A binder for this TetR/AcrR family transcriptional regulator from Gammaproteobacteria faces a helical surface where oily side chains lie among polar and charged ones. It has to cover the former without stranding the latter away from water or a partner.

Target sequence: MANSIKFDRAEVISKAQQLFWQRGFNGTSMRDLLDAVNLRPGSLYASFGDKESVYHEALLHYAEKGQQAFASAQAQHQSALETLKQFVRSQVLGSQHEPSQVCMLVKTVAELSAEGSALAELAKTLLQNIEFAFKTLLEQAVAEGAALSAPPERLSRTLQAQIIGLKTYAQLKPEPAVLEAMVDDILAGIEKPPAVK

Starting nanobody: QVQLVESGGGLVQAGGSLRLSCAASGFTVSTAVTYWYRQAPGKEREWVAAIYADGGVTRYADSVKGRFTISRDNAKNTVYLQMNSLKPEDTAVYYCNVLRFTGLLGINEYWGQGTQVTVSA

Predicted complex (target, then binder):
């Protein structure tokens, strides 16, 4: 009867993704993984493969959550610039419920790049896709009449680096208002300052 | 529908060459990132090479750098892996993997079925 226990593939990957995000690749044993998803070794290997394969799917699952957050921001705003700002706010300020303040992609690159890992290469590609999305939204903002403080390509790289830095800084557990003000300052810096007195 | 068809694997002696092909349909390879991975029996899957959409930038794992070349033919919608100076250690099933970007932050992943490369001593 233990072999007749059903599992939901999406639920298994979601639990694995949370565990890997918290502990990293090397910090998670196969036993830890099996316990978290409540599967026998044979069932996990047959459905998902080895630990590397589960982590690979977990990274794509993490990226899908980011896409869902973006789609939500896009549905709420007609402006490309406001969509971008809402998405950035959601990524920086939404971390209180998550296993880590730091982006899983960034953690993967930090842990596994020195080893030449396929997982690190995948995480780098996913980060580059985010940067490209920022560039595309900034180009759309210009077409909609926004006056940007620098060219879209430069702003997209700077913005990604600032988000990474803020999410790493959030590990210091600053007061919520401090982190909110830092996000607001970064987002205000995207546009040329208005003329004042 | 998206499909990836790999070909070009086979048996070759050490020092020889093979060219793998990954023919794509249902999307344009120039707008996607294409990876080659390989997996030998009893080992973890290993990244080999990548060709990126942006400018066609290429990257290689250290174990194949200087011997393997990834390239793209947009007219044929095909990505190639030219493998020179093959070693027995290169024996593996080689997989084409594509990340297709759709809209903003949309990502779809596709895998080929794999092609066997066997390098005899």
């Amino acid at each position: 009867m233990a072999n007749s226990i059903k599992f939901d593939r999406a639920e298994v990957i979601s639990k694995a993704q949370q565990l890997f995000w918290q502990r990293g690749f090397n910090g998670t044993s196969m036993r830890d993984l099996l316990d978290a998803v409540n599967l026998r070794p044979g069932s996990l290997y047959a459905s998902f493969g080895d630990k590397e394969s589960v982590y690979h799917e977990a990274l794509l699952h993490y990226a899908e959550k980011g896409q869902q957050a973006f789609a939500s921001a896009q549905a709420q705003h007609q402006s490309a610039l406001e969509t971008l700002k809402q998405f950035v706010r959601s990524q920086v300020l939404g971390s209180q419920h998550e296993p880590s303040q730091v982006c899983m992609l960034v953690k993967t690159v930090a842990e596994l790049s020195a080893e030449g890992s396929a997982l690190a290469e995948l995480a780098k590609t996913l980060l580059q896709n985010i940067e490209f999305a920022f560039k595309t939204l900034l180009e759309q903002a210009v077409a909609e009449g926004a006056a940007l403080s620098a060219p879209p390509e430069r702003l997209s790289r700077t913005l990604q680096a600032q988000i990474i830095g803020l999410k790493t800084y959030a590990q210091l557990k600053p007061e919520p208002a401090v982190l909110e003000a830092m996000v607001d300052d970064i987002l205000a810096g995207i546009e040329k300052p208005p003329a004042v007195k | 529908q998206v499909q990836l068809v790999e070909s070009g694997g086979g048996l070759v002696q050490a020092g020889g060459s093979l060219r793998l092909s990954c023919a794509a349909s249902g999307f344009t390879v120039s707008t996607a990132v294409t990876y080659w991975y390989r997996q030998a029996p009893g080992k973890e899957r290993e990244w080999v090479a990548a060709i990126y959409a942006d400018g066609g930038v290429t990257r290689y794992a250290d174990s194949v750098k200087g011997r393997f070349t990834i390239s793209r033919d947009n007219a044929k919608n095909t990505v190639y892996l030219q493998m020179n100076s093959l070693k027995p250690e290169d024996t593996a099933v080689y997989y084409c993997n594509v990340l297709r970007f759709t809209g903003l932050l949309g990502i779809n992943e596709y895998w080929g079925q794999g092609t066997q490369v066997t390098v005899s001593a």

All structures and effects on binding here come from computation, not experiment. Numbering is sequential along each chain, with no antibody scheme. Edited residues belong to the nanobody, and those they touch belong to the target. Each variant is compared with the working design, the best so far.

## Tryptophan at 99

What does L99W do to a CDR3 leucine that rests against target T125? Predicted binding is far weaker, and no reliable binding pose emerges. The large indole ring may not fit here.

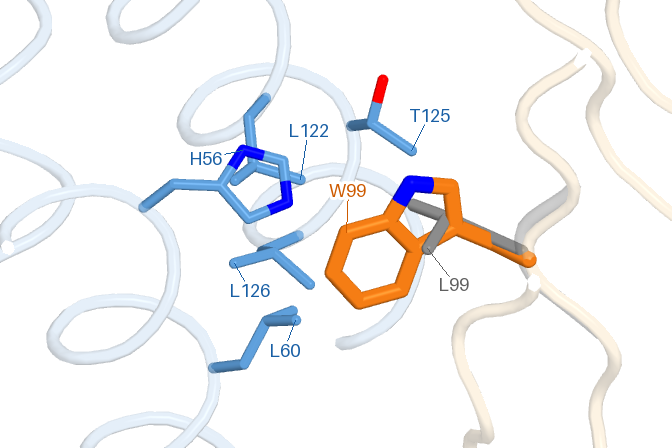
L99W overlaid on the earlier pose near target H56, L60, L122, T125 and L126, with the old side chain gray, the new orange and the target blue. Only one of the repeated predictions is pictured each time, with dashes for its possible hydrogen bonds; the text goes by what most predictions agree on, which may be fewer bonds.

## Positions 101 and 105

In CDR3, F101 touches T125 and N129, while L105 nestles among Q67, F70, F87, I130 and A133. How do F101S and L105F fare together? The variant is predicted to bind worse and cannot be placed with confidence. Lost packing at 101 or crowding at 105 could be responsible.

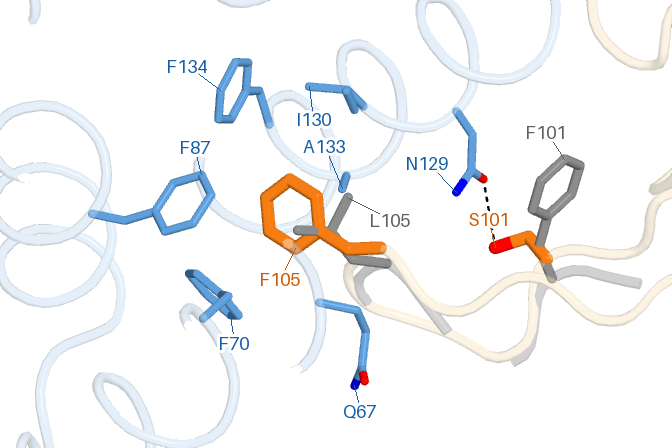
F101S and L105F with target Q67, F70, F87, N129, I130 and A133.

## Positions 35 and 104

Y35 in CDR1 hydrogen-bonds to T125, and L104 in CDR3 covers F70, A133, T136 and L137. What follows from Y35P with L104Y? The pair is predicted to diminish binding sharply, leaving the pose uncertain. Proline may distort the backbone, or tyrosine may be too bulky and polar for the leucine's patch.

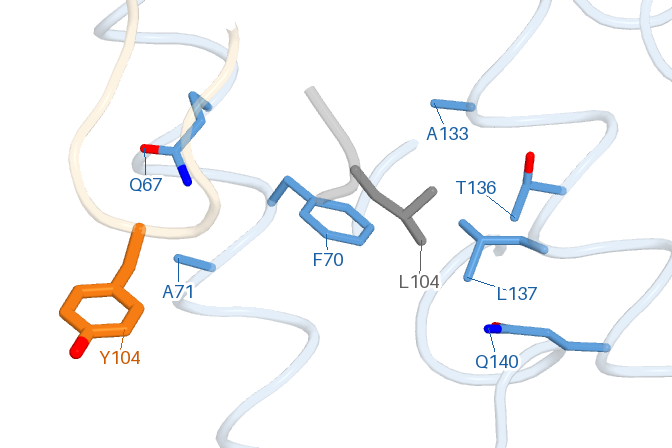
L104Y overlaid on the earlier pose near target F70, A133, T136 and L137.

## Glycine at 52, glutamine at 109

Y52 in CDR2 grazes E121, T125 and Q128, while E109 in CDR3 hydrogen-bonds to H56 and lies against it and L60. What do Y52G and E109Q do? Predicted binding is weaker. The nanobody sits differently, with Q109 just reaching Q140 and G52 making no lasting contact. Losing the charge near H56 could matter, as could a looser CDR2.

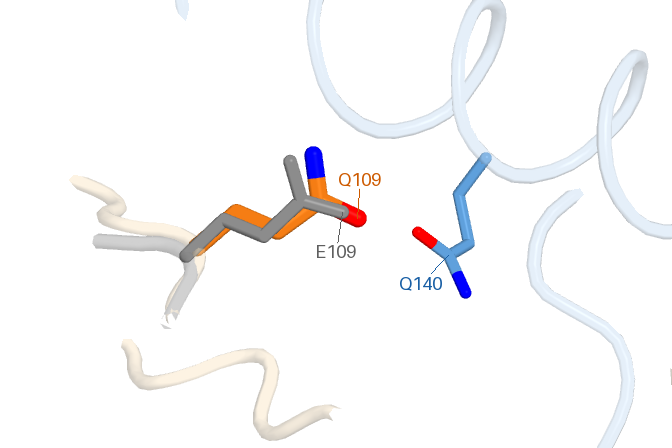
E109Q near target Q140, with the earlier binder overlaid on the variant's pose.

## Positions 35 and 52

What if Y35V and Y52T replace both the tyrosine bonded to T125 and the one grazing E121, T125 and Q128? This variant is predicted to bind better and becomes the working design. V35 has no persistent contact and T52 only brushes Q128, so the contacts do not explain the gain. The Y35 hydrogen bond appears dispensable.

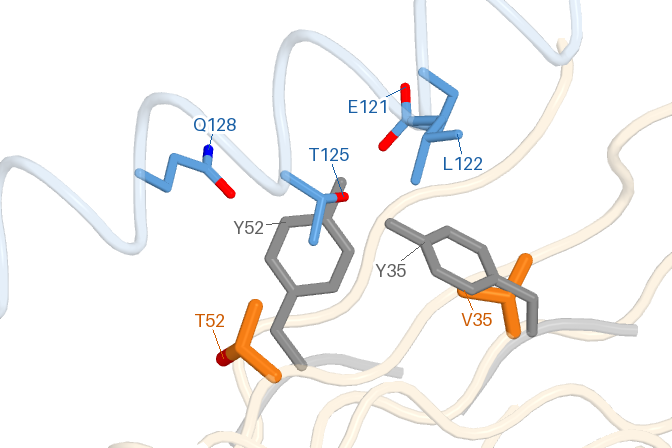
Y35V and Y52T with target E121, L122, T125 and Q128.

## Asparagine at 109

E109 still meets H56 and L60, so how does E109N fare? Alone, it is predicted to diminish binding greatly, and the pose is unresolved. Asparagine is shorter and neutral, and probably cannot reproduce glutamate's bond to the histidine.

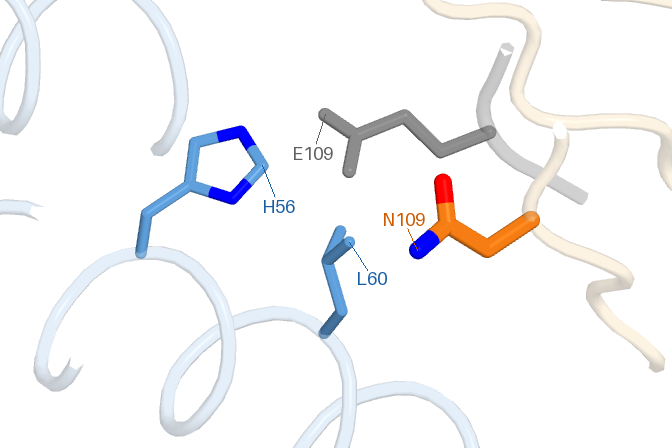
E109N with target H56 and L60.

## Leucine at 52, glutamine at 109

What happens when T52L, at the edge of Q128, joins E109Q, beside H56 and L60? Predicted binding is much weaker, with no dependable pose. Glutamine keeps glutamate's length, which suggests that charge matters, although L52 may share the blame.

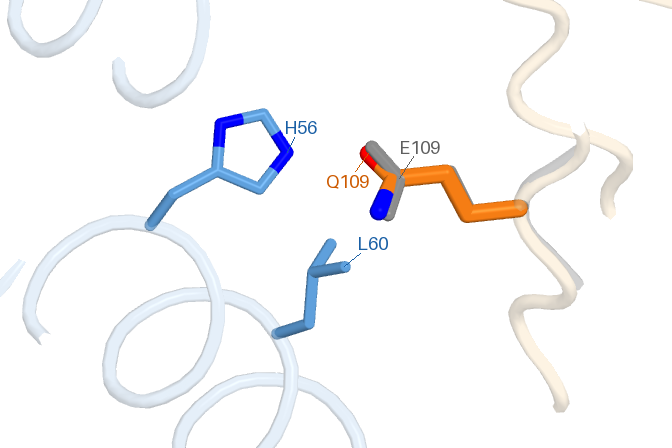
E109Q overlaid on the earlier pose near target H56 and L60.

## Valine at 99

In the working design, L99 only skims L60, L122 and T125. What does trimming it with L99V do? The variant is predicted to bind far worse and finds no settled position. Such light contacts hardly explain this, but since larger and smaller residues both lose, leucine may help shape CDR3.

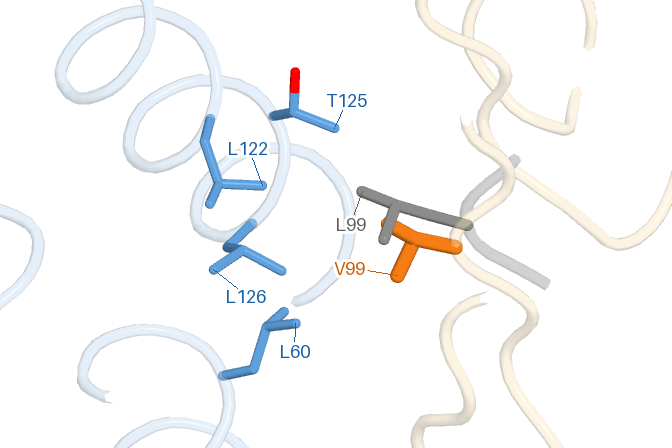
L99V with target L60, L122, T125 and L126.

## Arginine at 109

How does reversing the charge against H56 and L60 with E109R turn out? Predicted binding is far weaker, and the placement is unreliable. Arginine's long, positive side chain cannot accept a hydrogen bond, which fits the idea that H56 favors a carboxylate.

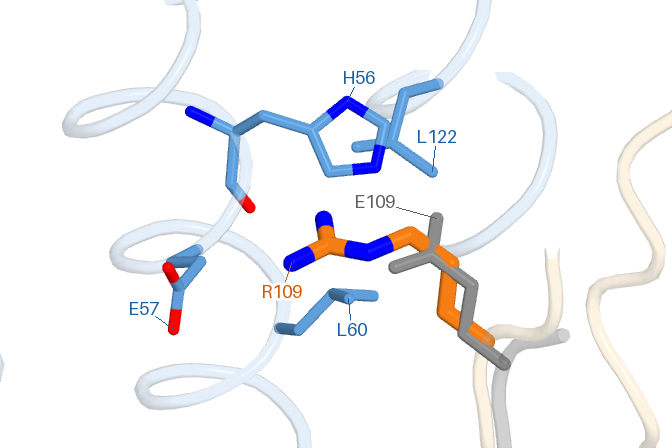
E109R overlaid on the earlier pose near target H56, E57, L60 and L122.

## Positions 33 and 99

V33 in CDR1 leans on T125, and L99 lightly meets L60, L122 and T125. What comes of V33N with L99I? Together they are predicted to diminish binding severely, with no trustworthy pose. Isoleucine, like valine, branches near the backbone and may misfit at 99, but the polar N33 could also contribute.

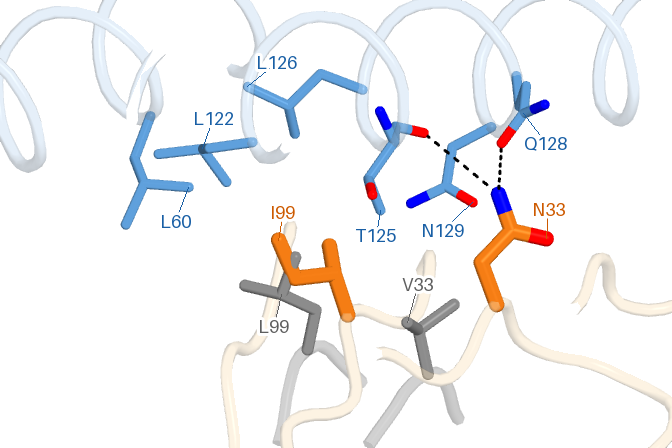
V33N and L99I with target L60, L122, T125, L126, Q128 and N129.

## Phenylalanine at 52

T52 just reaches Q128, so what does T52F change? It is predicted to boost binding greatly, and joins the working design. F52 presses against T125 and Q128, probably burying more surface than threonine can. The original tyrosine made only light contact, so the missing hydroxyl or the accompanying V35 may help the ring settle.

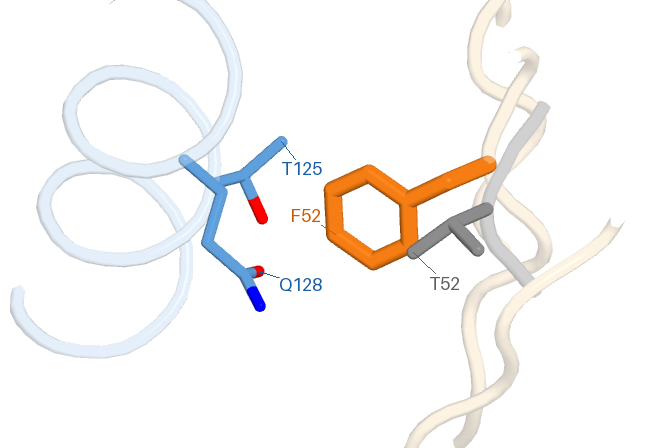
T52F with target T125 and Q128.

## Positions 101 and 107

F101 now rests on N129, and I107, also in CDR3, skims L60, A63 and L126. How do F101Y and I107G fare? The variant is predicted to bind worse. Y101 adds L126, the G107 backbone bonds to E64, and nanobody F52 and V57 reach F132. L104 gains a backbone bond to Q67 but leaves T136 and L137. That lost packing, or glycine's flexibility, may outweigh the gains.

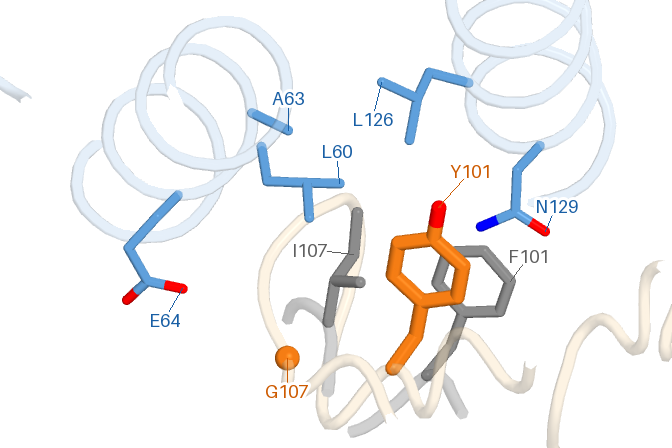
F101Y and I107G with target L60, A63, E64, L126 and N129.

## Positions 102 and 105

T102 in CDR3 brushes Q67. L105 contacts G66, Q67, F70, F87, I130 and A133, and its backbone bonds to Q67. What do T102F and L105I do? Predicted binding is about the same, and neither edit is kept. F102 still only brushes Q67, I105 has no stable contact, and framework R45 loses its bond to H56. Nanobody F52 gains F132, which may compensate, though the contacts explain this result poorly.

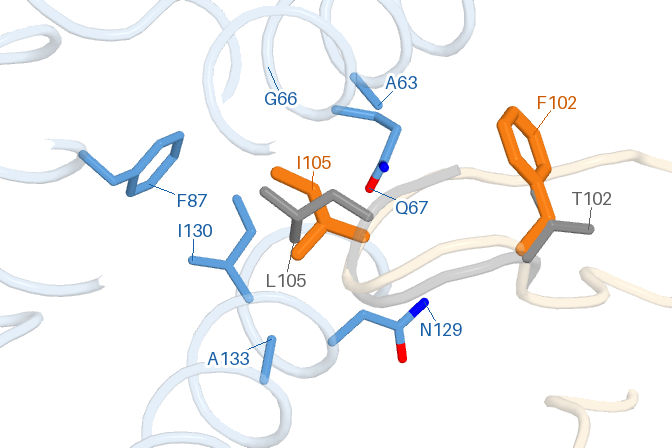
T102F and L105I with target G66, Q67, F87, I130 and A133.

## Positions 102 and 107

What do T102H and I107L make of the faint contacts from T102 to Q67 and from I107 to L60, A63 and L126? Predicted binding is stronger, and both enter the working design. H102 hydrogen-bonds to E64, L107 extends its light contacts to E64 and N129, and the L104 backbone bonds to Q67. The new polar pairings plausibly help, but neither edit can be credited alone.

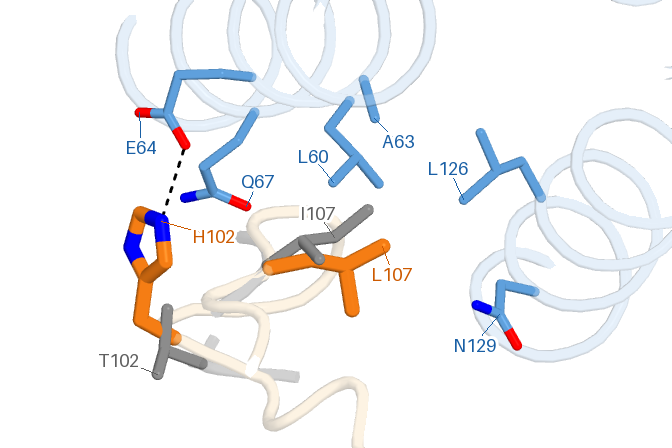
T102H and I107L with target L60, A63, E64, Q67, L126 and N129.

## Positions 106 and 109

The backbone of G106 in CDR3 bonds to Q67, and E109 holds H56 and L60. What results from G106T with E109S? The variant is predicted to bind far worse. In an altered pose, T106 bonds to N129 and touches F132, while S109 bonds to Q140. Threonine may strain the loop, and serine likely lacks the reach and charge for H56.

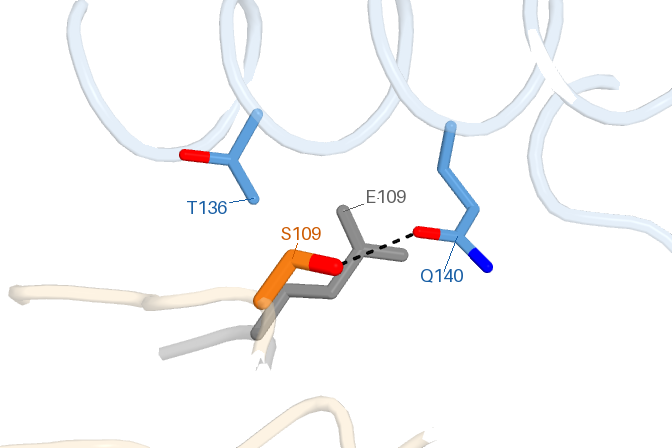
E109S near target T136 and Q140, with the earlier binder overlaid on the variant's pose.

## The resulting design

The best design carries Y35V, Y52F, T102H and I107L, and is predicted to bind far better than the start, in a confidently modelled pose.

Final sequence: QVQLVESGGGLVQAGGSLRLSCAASGFTVSTAVTVWYRQAPGKEREWVAAIFADGGVTRYADSVKGRFTISRDNAKNTVYLQMNSLKPEDTAVYYCNVLRFHGLLGLNEYWGQGTQVTVSA

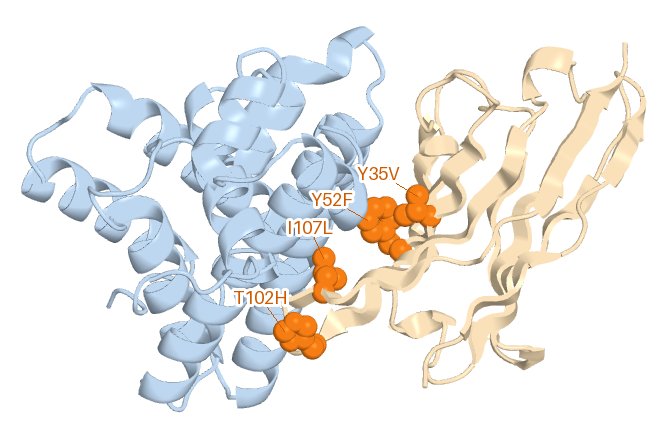
The final complex, with the target pale blue, the nanobody pale orange and side chains differing from the start as orange spheres.

The predictions favor a CDR3 that combines polar anchors with hydrophobic cover. Glutamate at 109 pairs with target H56, histidine at 102 with E64, and the backbone of 104 to 106 with Q67. Leucines at 104 and 105 cover the patch around F70, F87, I130, A133 and L137, though the need for L105 is less certain, and F101 rests on N129.

In CDR2, they favor phenylalanine at 52, against target T125, Q128 and F132. Nanobody D54 and R59 form salt bridges to K135 and E121, and framework W47 lies on A118 and E121, although no variant tests these positions.

Above all, the predictions argue against replacing nanobody E109 or L99, however light the leucine's contacts look. With less certainty, because the edits come in pairs, they also disfavor proline at 35, aromatic rings at 104 or 105, and changes to F101 or G106.